# Shaping a minibinder against an Alistipes putredinis oxidoreductase

Let's begin with a methionine. It sits on a helix of our target, an SDR family NAD(P)-dependent oxidoreductase from Alistipes putredinis, in a greasy patch between arginines and a β-strand.

Here is the target: MARKGTIEKGSRTALVTGAGSGIGRCMARRLAELGYRLILAGLDPAKLEASAEELHEQYGLAAEVIPIDLARPEAAHELFERVQALGREVDVLVNNAGAFSFRDILQTPV

And here is our 79-residue starting minibinder: MTEEQFDRILDVIENGDVKLAPDEEAKEEFEKLRKSKDLVIVAAFSDGKITEFGFSDDGALYAAEVDEKGNVINAALVQ

Predicted complex (target, then binder):
């Protein structure tokens, strides 16, 4: 059988770094096809907004956009805080930016 | 990472039953993946567990259980 493991639409959330272009945008689209709500992080706000609009138009899922320079030393902590501020638990994280370790994202402020 | 590789990871996350156990060889391979700037790592968070996925340079899919501090606990070559 073909892969048919779609989730209930909007019940899970994915965070994609480097989501404004290239493979990051493609991966975000694949997650939206499966029913994930998206949080899109990357450098260029206009490209992120365009990706978010495309996902909403094609799949009916609102996406959040976090413009952020992931090459900065503090970026992983800042991204974690901004995601927490959205009040959403992330079920899947795609680390496509390559600028920081996944360990930095796992840090939880006390 | 290709679209086919990403689709395989997503299929494992949604439908797969990845059995992870102590496997020193798989852990060593996964640690190499984590250090590479050129590779995409996908993490899934479920039931208090963190599972990371990545493809090696020769196309093998590895999965690893990771603790809250980011340490690799268990790993496996995904069949």
């Amino acid at each position: 059988m073909a892969r048919k493991g779609t989730i209930e639409k909007g019940s899970r959330t994915a965070l994609v770094t480097g989501a404004g272009s290239g493979i990051g945008r493609c991966m975000a689209r694949r997650l939206a096809e499966l029913g994930y709500r998206l949080i899109l992080a990357g450098l260029d706000p206009a490209k992120l907004e365009a990706s978010a609009e495309e996902l909403h138009e094609q799949y009916g899922l609102a996406a959040e956009v976090i413009p952020i320079d992931l090459a900065r030393p503090e970026a992983a902590h800042e991204l974690f805080e901004r995601v927490q501020a959205l009040g959403r638990e992330v079920d899947v994280l795609v680390n496509n930016a390559g600028a920081f370790s996944f360990r930095d994202i796992l840090q939880t402020p006390v | 990472m290709t679209e086919e590789q990403f689709d395989r990871i997503l299929d494992v996350i949604e439908n797969g039953d990845v059995k992870l156990a102590p496997d020193e060889e798989a852990k060593e391979e996964f640690e190499k993946l984590r250090k590479s700037k050129d590779l995409v790592i996908v993490a899934a968070f479920s039931d208090g567990k963190i599972t990371e996925f990545g493809f090696s340079d020769d196309g093998a899919l590895y999965a690893a259980e990771v603790d809250e501090k980011g340490n690799v606990i268990n790993a496996a070559l995904v069949q």

The binder's first helix lies across that methionine, target M27, while its first strand pairs with the target backbone from D91 to N95. Every structure and outcome here is computed, a plausible prediction that no measurement has verified.

## 1. F6->A/D11->Y/V40->I/V42->Y

The starting design is our running best. On its first helix, F6 nestles among target M27, R30, L31 and V94, and D11 grazes target R3. Loop residue V40 meets target M27 and N96; strand residue V42 meets target V94.

In silico, these substitutions should lower affinity sharply. The binder shifts: A6 reaches only target C26 and M27, Y11 finds no steady partner, and I40 and Y42 sit by target N95. Losing the buried ring may contribute, but we cannot separate the substitutions.

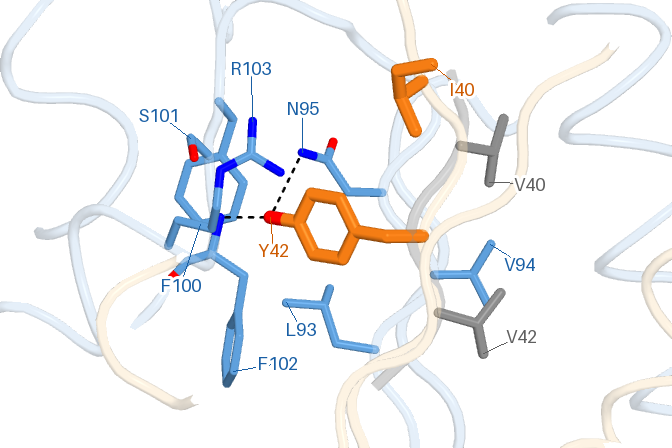
V42->Y and V40->I near target V94, N95 and F102, with old side chains gray, new ones orange and target residues blue. Here and below, any dashes link polar atoms that lie close in one sampled model; only those that persist from model to model count as bonds in the text.

## 2. L10->V/E14->Y/A44->F/E52->Y

On the helix, L10 touches target L31 and L34, while E14 pairs with target R12 and hydrogen-bonds to target Y36. On the strands, A44 grazes target D91 and E52 meets target F102.

The model suggests this leaves affinity far lower. The new rings all find partners, but V10 loses target L31 and Y14 loses the salt bridge. Perhaps those losses outweigh the added packing.

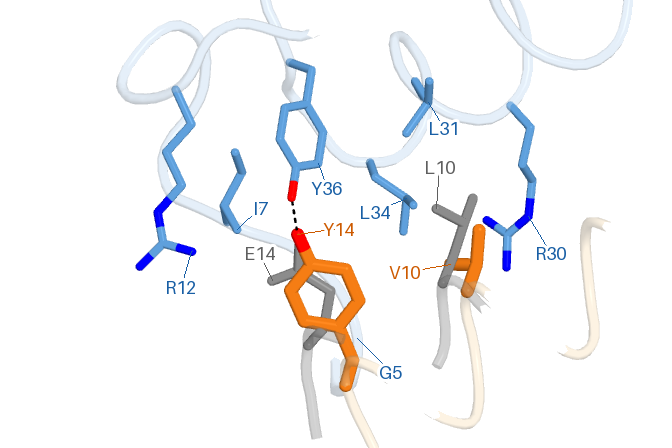
E14->Y and L10->V near target R12, L31, L34 and Y36.

## 3. F45->K

F45, on the first strand, bonds backbone to backbone with target D91 and rests against target D91 and L106.

Lysine likely makes this a tighter binder, the model predicts, and we carry it forward. K45 keeps the strand pairing and still touches target L106, now also hydrogen-bonding to its backbone. An amine on a long carbon stem plausibly suits this partly polar spot.

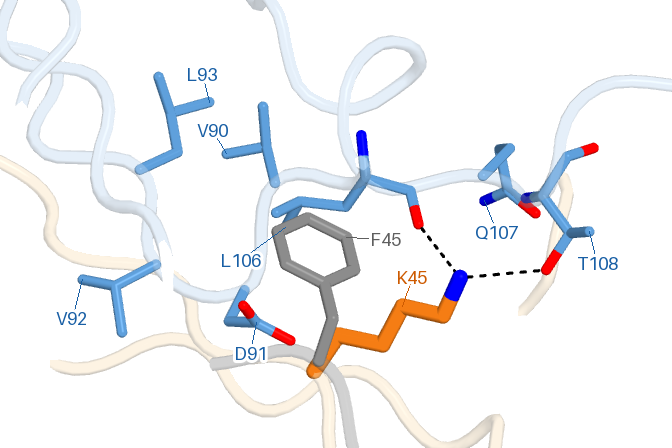
F45->K near target D91 and L106.

## 4. A43->M/I50->G/E52->D/G70->N

A43 pairs with the backbone of target L93. On the second strand, I50 covers target L106 and Q107, and E52 forms a salt bridge with target R103, which the binder's G70 grazes.

Against the running best, this variant is predicted to lose on affinity. M43 adds packing on target L93 and L106, and D52 keeps the bridge, but G50 gives up isoleucine's contacts. Glycine may also loosen the strand.

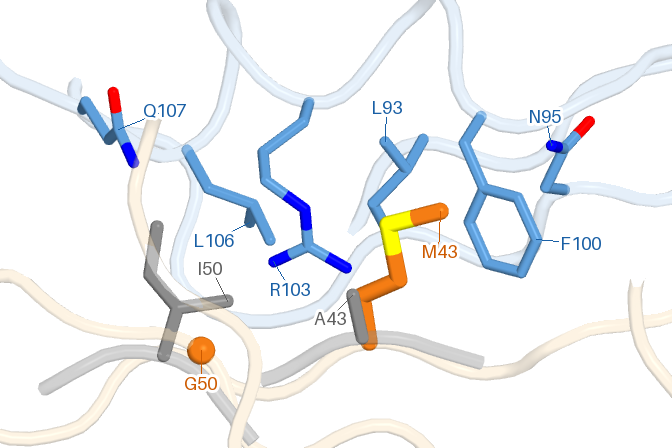
A43->M and I50->G near target L93, L106 and Q107.

## 5. E3->Q/L10->Y/R34->Q/K37->R

Here E3 forms a salt bridge with target R30, and L10 touches target L31 and L34. Binder R34, on the second helix, sits near the like-charged target R103; K37 skims target A99.

The predicted grip is much looser. Y10 reaches target G5 and Y36 but leaves L31, the salt bridge disappears, and F6 and V40 lose some packing. Tyrosine may fit this patch poorly, though it is not tested alone.

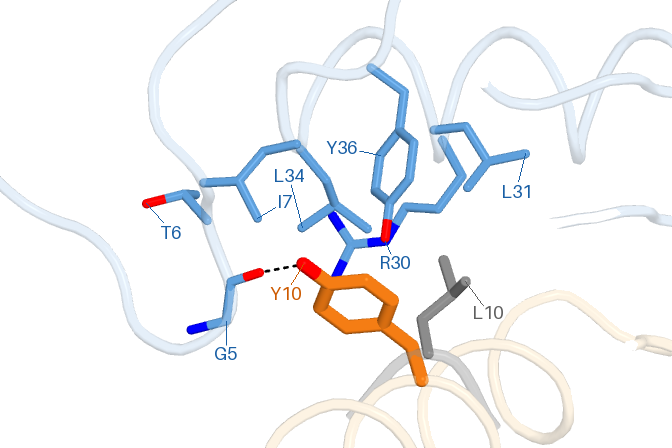
L10->Y near target G5, L31, L34 and Y36.

## 6. E68->K

E68, in a loop, only brushes target Q107.

In silico, reversing its charge should not alter affinity. K68 makes a backbone hydrogen bond to target Q107, and I41 picks up target F100, without evident benefit.

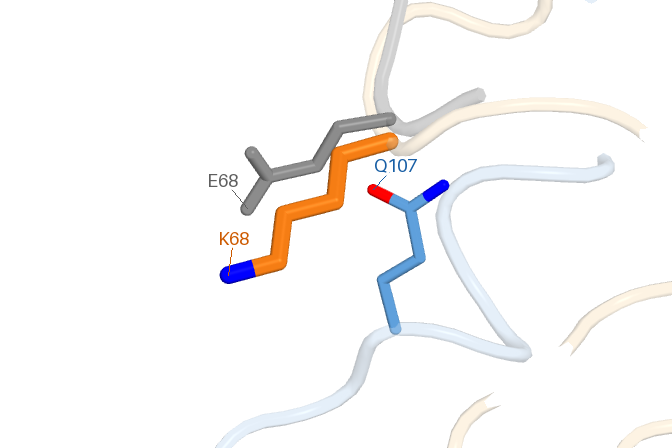
E68->K near target Q107.

## 7. V66->M

V66, on the third strand, just reaches target R103.

The model suggests methionine leaves affinity where it was. M66 lies against that arginine, but contact between flexible side chains may be worth little.

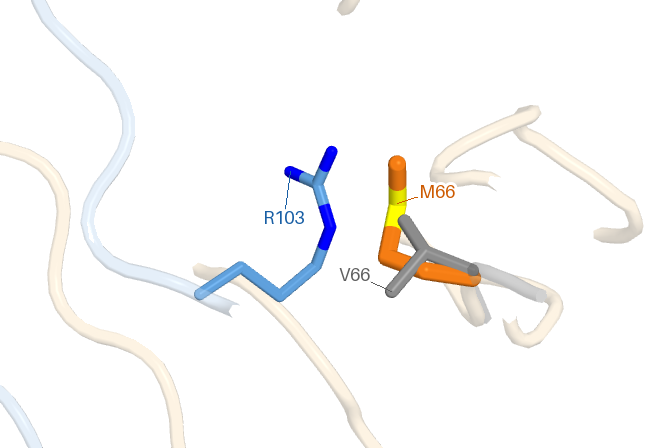
V66->M near target R103.

## 8. K37->P

Loop residue K37 skims target A99.

Proline is predicted to make the binder neither tighter nor looser, so we leave it behind. P37 brushes target G98 and A99, probably too lightly to matter.

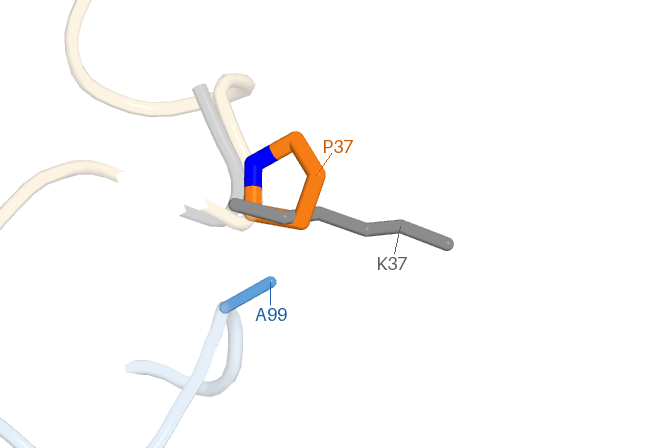
K37->P near target A99.

## 9. A44->Q

A44, on the first strand, lightly touches target D91, V92 and L106.

Against the running best, this variant ties on predicted affinity. Q44 settles against target V92, suggesting spare room that offers little reward.

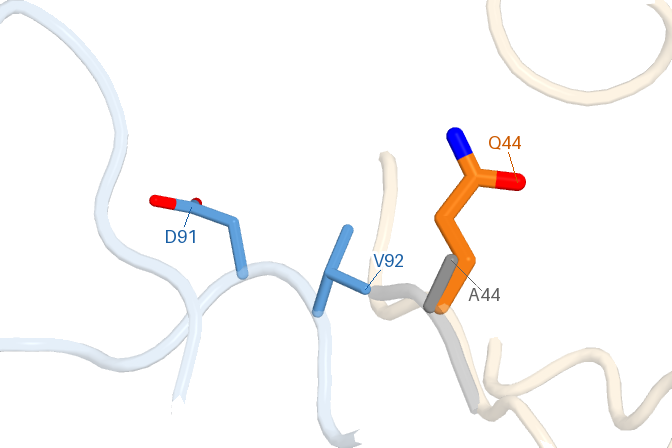
A44->Q near target D91 and V92.

## 10. N15->D/S36->N/K37->P/L39->S

N15, on the first helix, and loop residue S36 have no lasting target contact. K37 and L39 graze target A99 and N95, respectively.

The modelled grip is tighter, and this becomes the running best. P37 rests on target A99, S39 still grazes target N95, and D15 and N36 remain uninvolved; K45 loses its packing on target L106. The contacts hardly explain the gain, since proline alone tied. Perhaps the substitutions together favor a suitable loop shape.

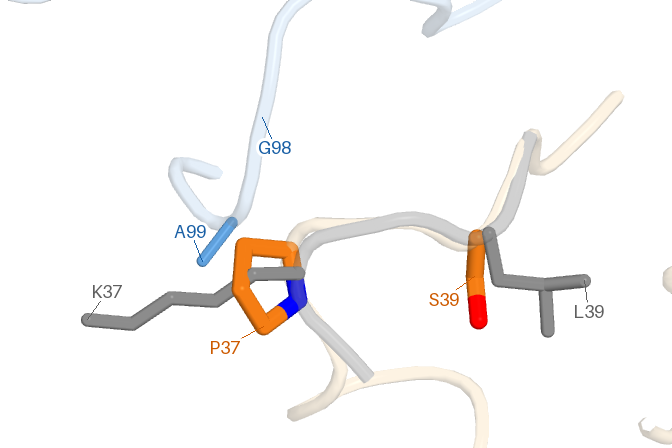
K37->P and L39->S near target G98 and A99.

## 11. M1->F

The binder's first residue brushes target I23 and M27.

In silico, phenylalanine should lower affinity. Yet F1 lies against target M27, and K45 regains its packing on target L106. The contacts don't account for this loss.

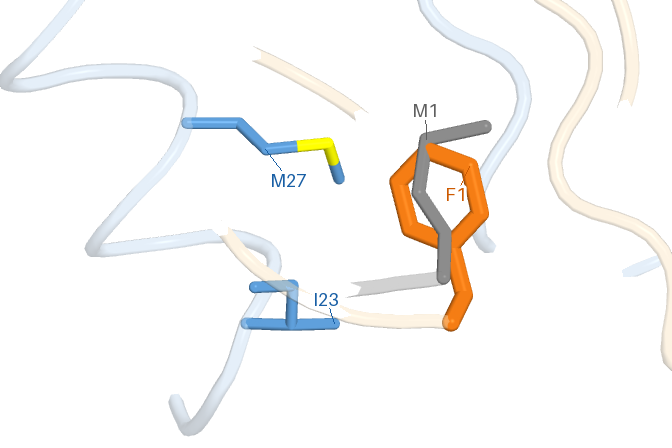
M1->F near target I23 and M27.

## 12. E3->K/F6->R/S39->P/E52->A

E3 now touches target C26, F6 fills the patch around target M27, S39 grazes target N95, and E52 pairs with target R103.

The model suggests these substitutions leave affinity far lower. The binder shifts, K3 disengages, A52 cannot form the salt bridge, and R6 lands near target R30. Replacing a greasy ring with a repelling charge is a plausible contributor.

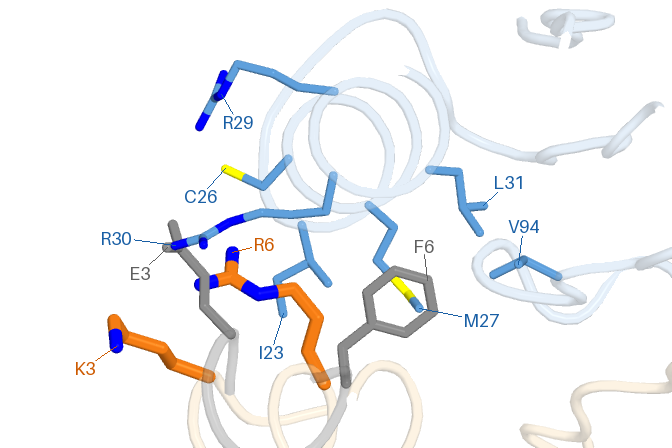
F6->R and E3->K near target C26, M27 and R30.

## 13. N36->S/S39->P/K45->F/Q79->N

Loop residues N36 and Q79 have no steady partners, and S39 grazes target N95. K45 hydrogen-bonds to target T108 and the backbone of target L106.

This is expected to be a looser binder than the running best. F45 trades those bonds for packing on target D91, L93 and L106, while I50 loses target L106. That trade may hurt, or proline may strain the loop.

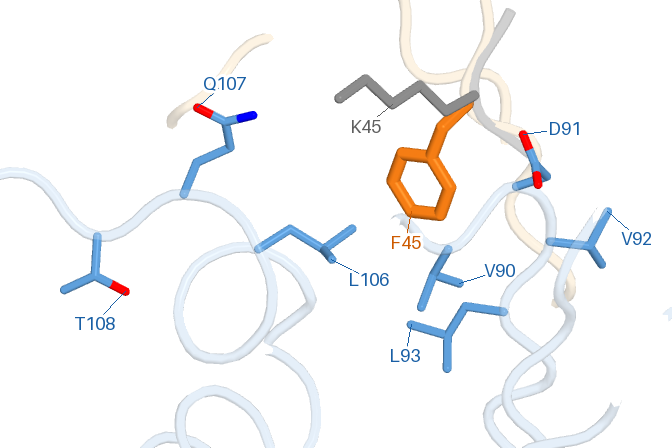
K45->F near target D91, L93, L106 and T108.

## 14. F6->L/D7->P/E14->L/A44->P

F6 occupies its hydrophobic patch, and D7 forms salt bridges with target R3 and R30. E14 touches target G5; A44 skims target D91 and V92.

Against the running best, this variant loses heavily on predicted affinity. The binder moves, L6 slips to target I23, L14 meets target Y36, and D7's bridges vanish. Prolines lack a backbone NH, so they may also disturb both helix and strand.

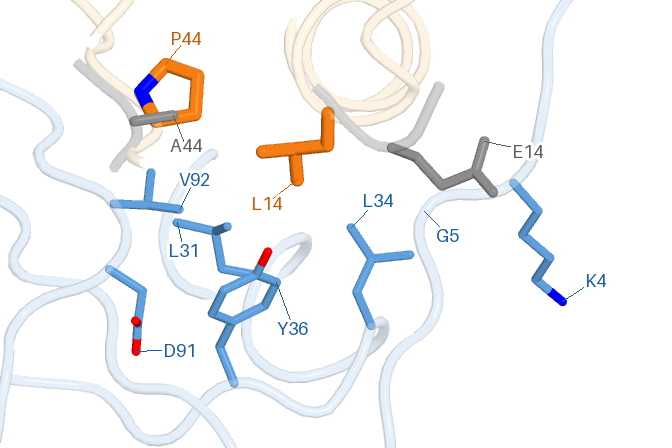
E14->L and A44->P near target G5, Y36, D91 and V92.

## 15. E68->K

In the current running best, E68 already makes a backbone hydrogen bond to target Q107.

The computed grip is no tighter or looser. K68 keeps that bond, which presumably cares little about side-chain charge.

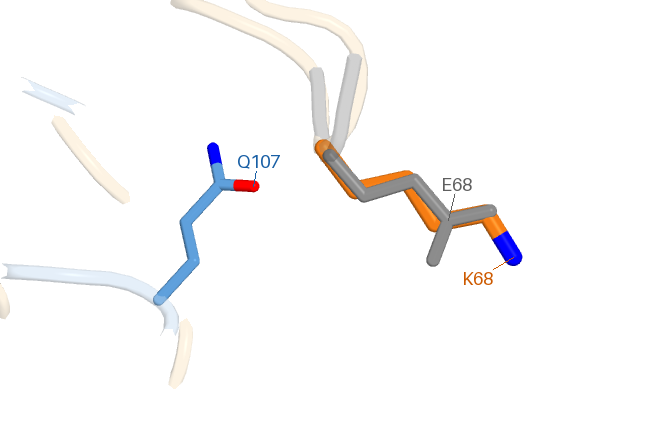
E68->K beside target Q107.

## 16. D15->N/P37->K/A44->Y/K45->F

D15 has no steady partner, P37 rests on target A99, A44 skims target D91 and V92, and K45 hydrogen-bonds to target L106 and T108.

In silico, this set should not alter affinity. N15, K37 and Y44 make only glancing contacts. F45 keeps the strand pairing with target D91 but loses the side-chain hydrogen bonds. So lysine's advantage appears to depend on its surroundings, or something here compensates.

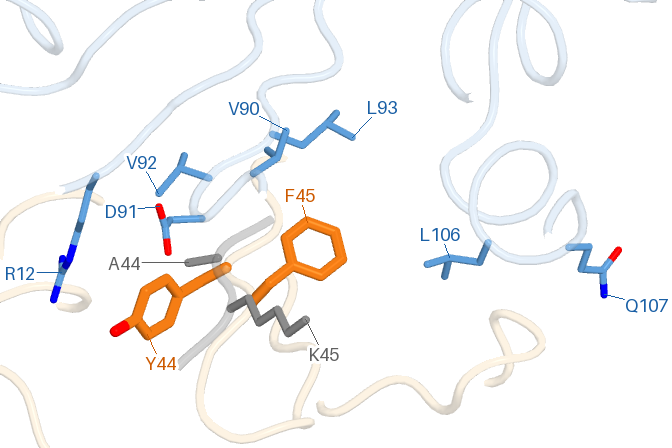
K45->F and A44->Y near target R12, D91, V92 and L106.

## 17. A44->Q

A44 still lies at the edge of target D91 and V92.

The model suggests glutamine leaves affinity unchanged. Q44 merely brushes target D91 and L106, which fits a peripheral role for this side chain.

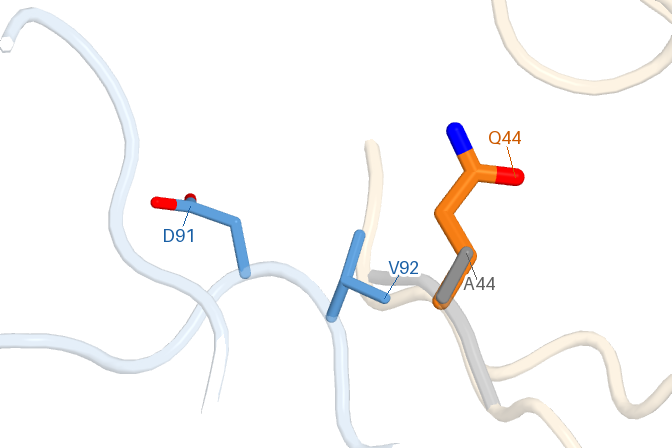
A44->Q beside target D91 and V92.

## 18. K27->M

Binder K27, on the second helix, makes no lasting contact with the target.

The binder is predicted to be neither tighter nor looser. The new methionine finds no partner either, probably because it is too far away.

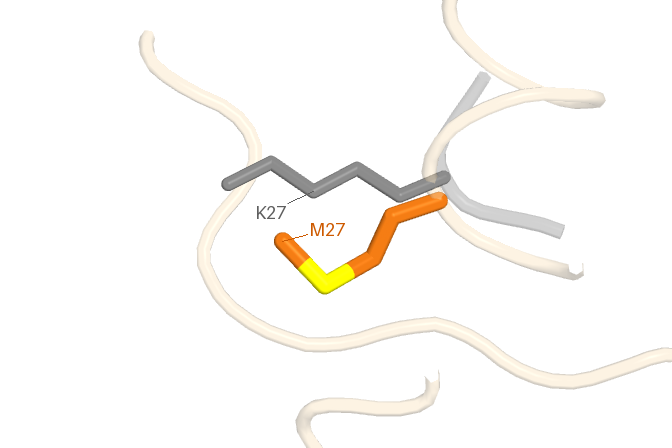
K27->M, with no target residue close enough to draw.

## 19. F6->E/K35->L/E68->R/G70->A

F6 contacts target M27, R30, L31 and V94, while K35, on the second helix, has no steady partner. E68 bonds to target Q107, and G70 grazes target R103.

Against the running best, this variant loses on modelled affinity. A70 leans on target R103, but R68 drops the hydrogen bond, and E6 keeps only target M27 and R30. A carboxylate is probably a poor replacement for the ring, though other substitutions accompany it.

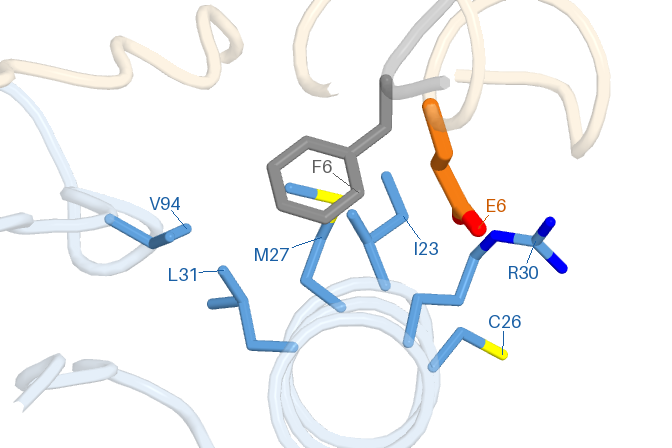
F6->E near target M27, R30, L31 and V94.

## What this target wants

The best design overall is variant 10, carrying N15->D/S36->N/K37->P/L39->S/F45->K. It is predicted to bind more tightly than the start, and its interface is modelled with confidence.

Here is its sequence: MTEEQFDRILDVIEDGDVKLAPDEEAKEEFEKLRKNPDSVIVAAKSDGKITEFGFSDDGALYAAEVDEKGNVINAALVQ

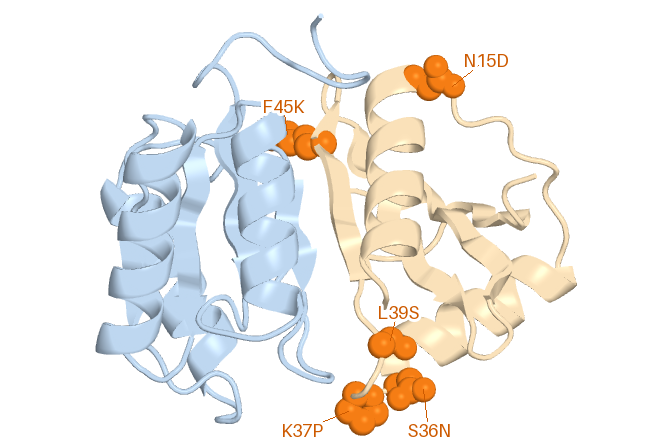
The whole final complex, with the target pale blue, the binder pale orange and side chains that differ from the start as orange spheres.

So what do the predictions favor? On the first helix, they favor aromatic F6 and aliphatic L10 against the patch formed by target M27, L31, L34 and V94, with acidic D7 facing target R3 and R30. Every variant that changes these binder positions fares worse, although always with other substitutions alongside.

They also favor an intact strand, with I41, A43 and K45 pairing with target N95, L93 and D91, and compact hydrophobic V40 and V42. Beside it, I50 covers target L106 and acidic E52 meets target R103. Lysine at binder position 45 is the only substitution predicted to help by itself, and its advantage may depend on context. The other gain belongs jointly to D15, N36, P37 and S39.

The predictions argue against charge or lost bulk at binder position 6, and for caution with proline in the contacting helix or strand and glycine at position 50. Extra contact at the rim, through binder positions 1, 44, 66 or 68, brings no predicted gain.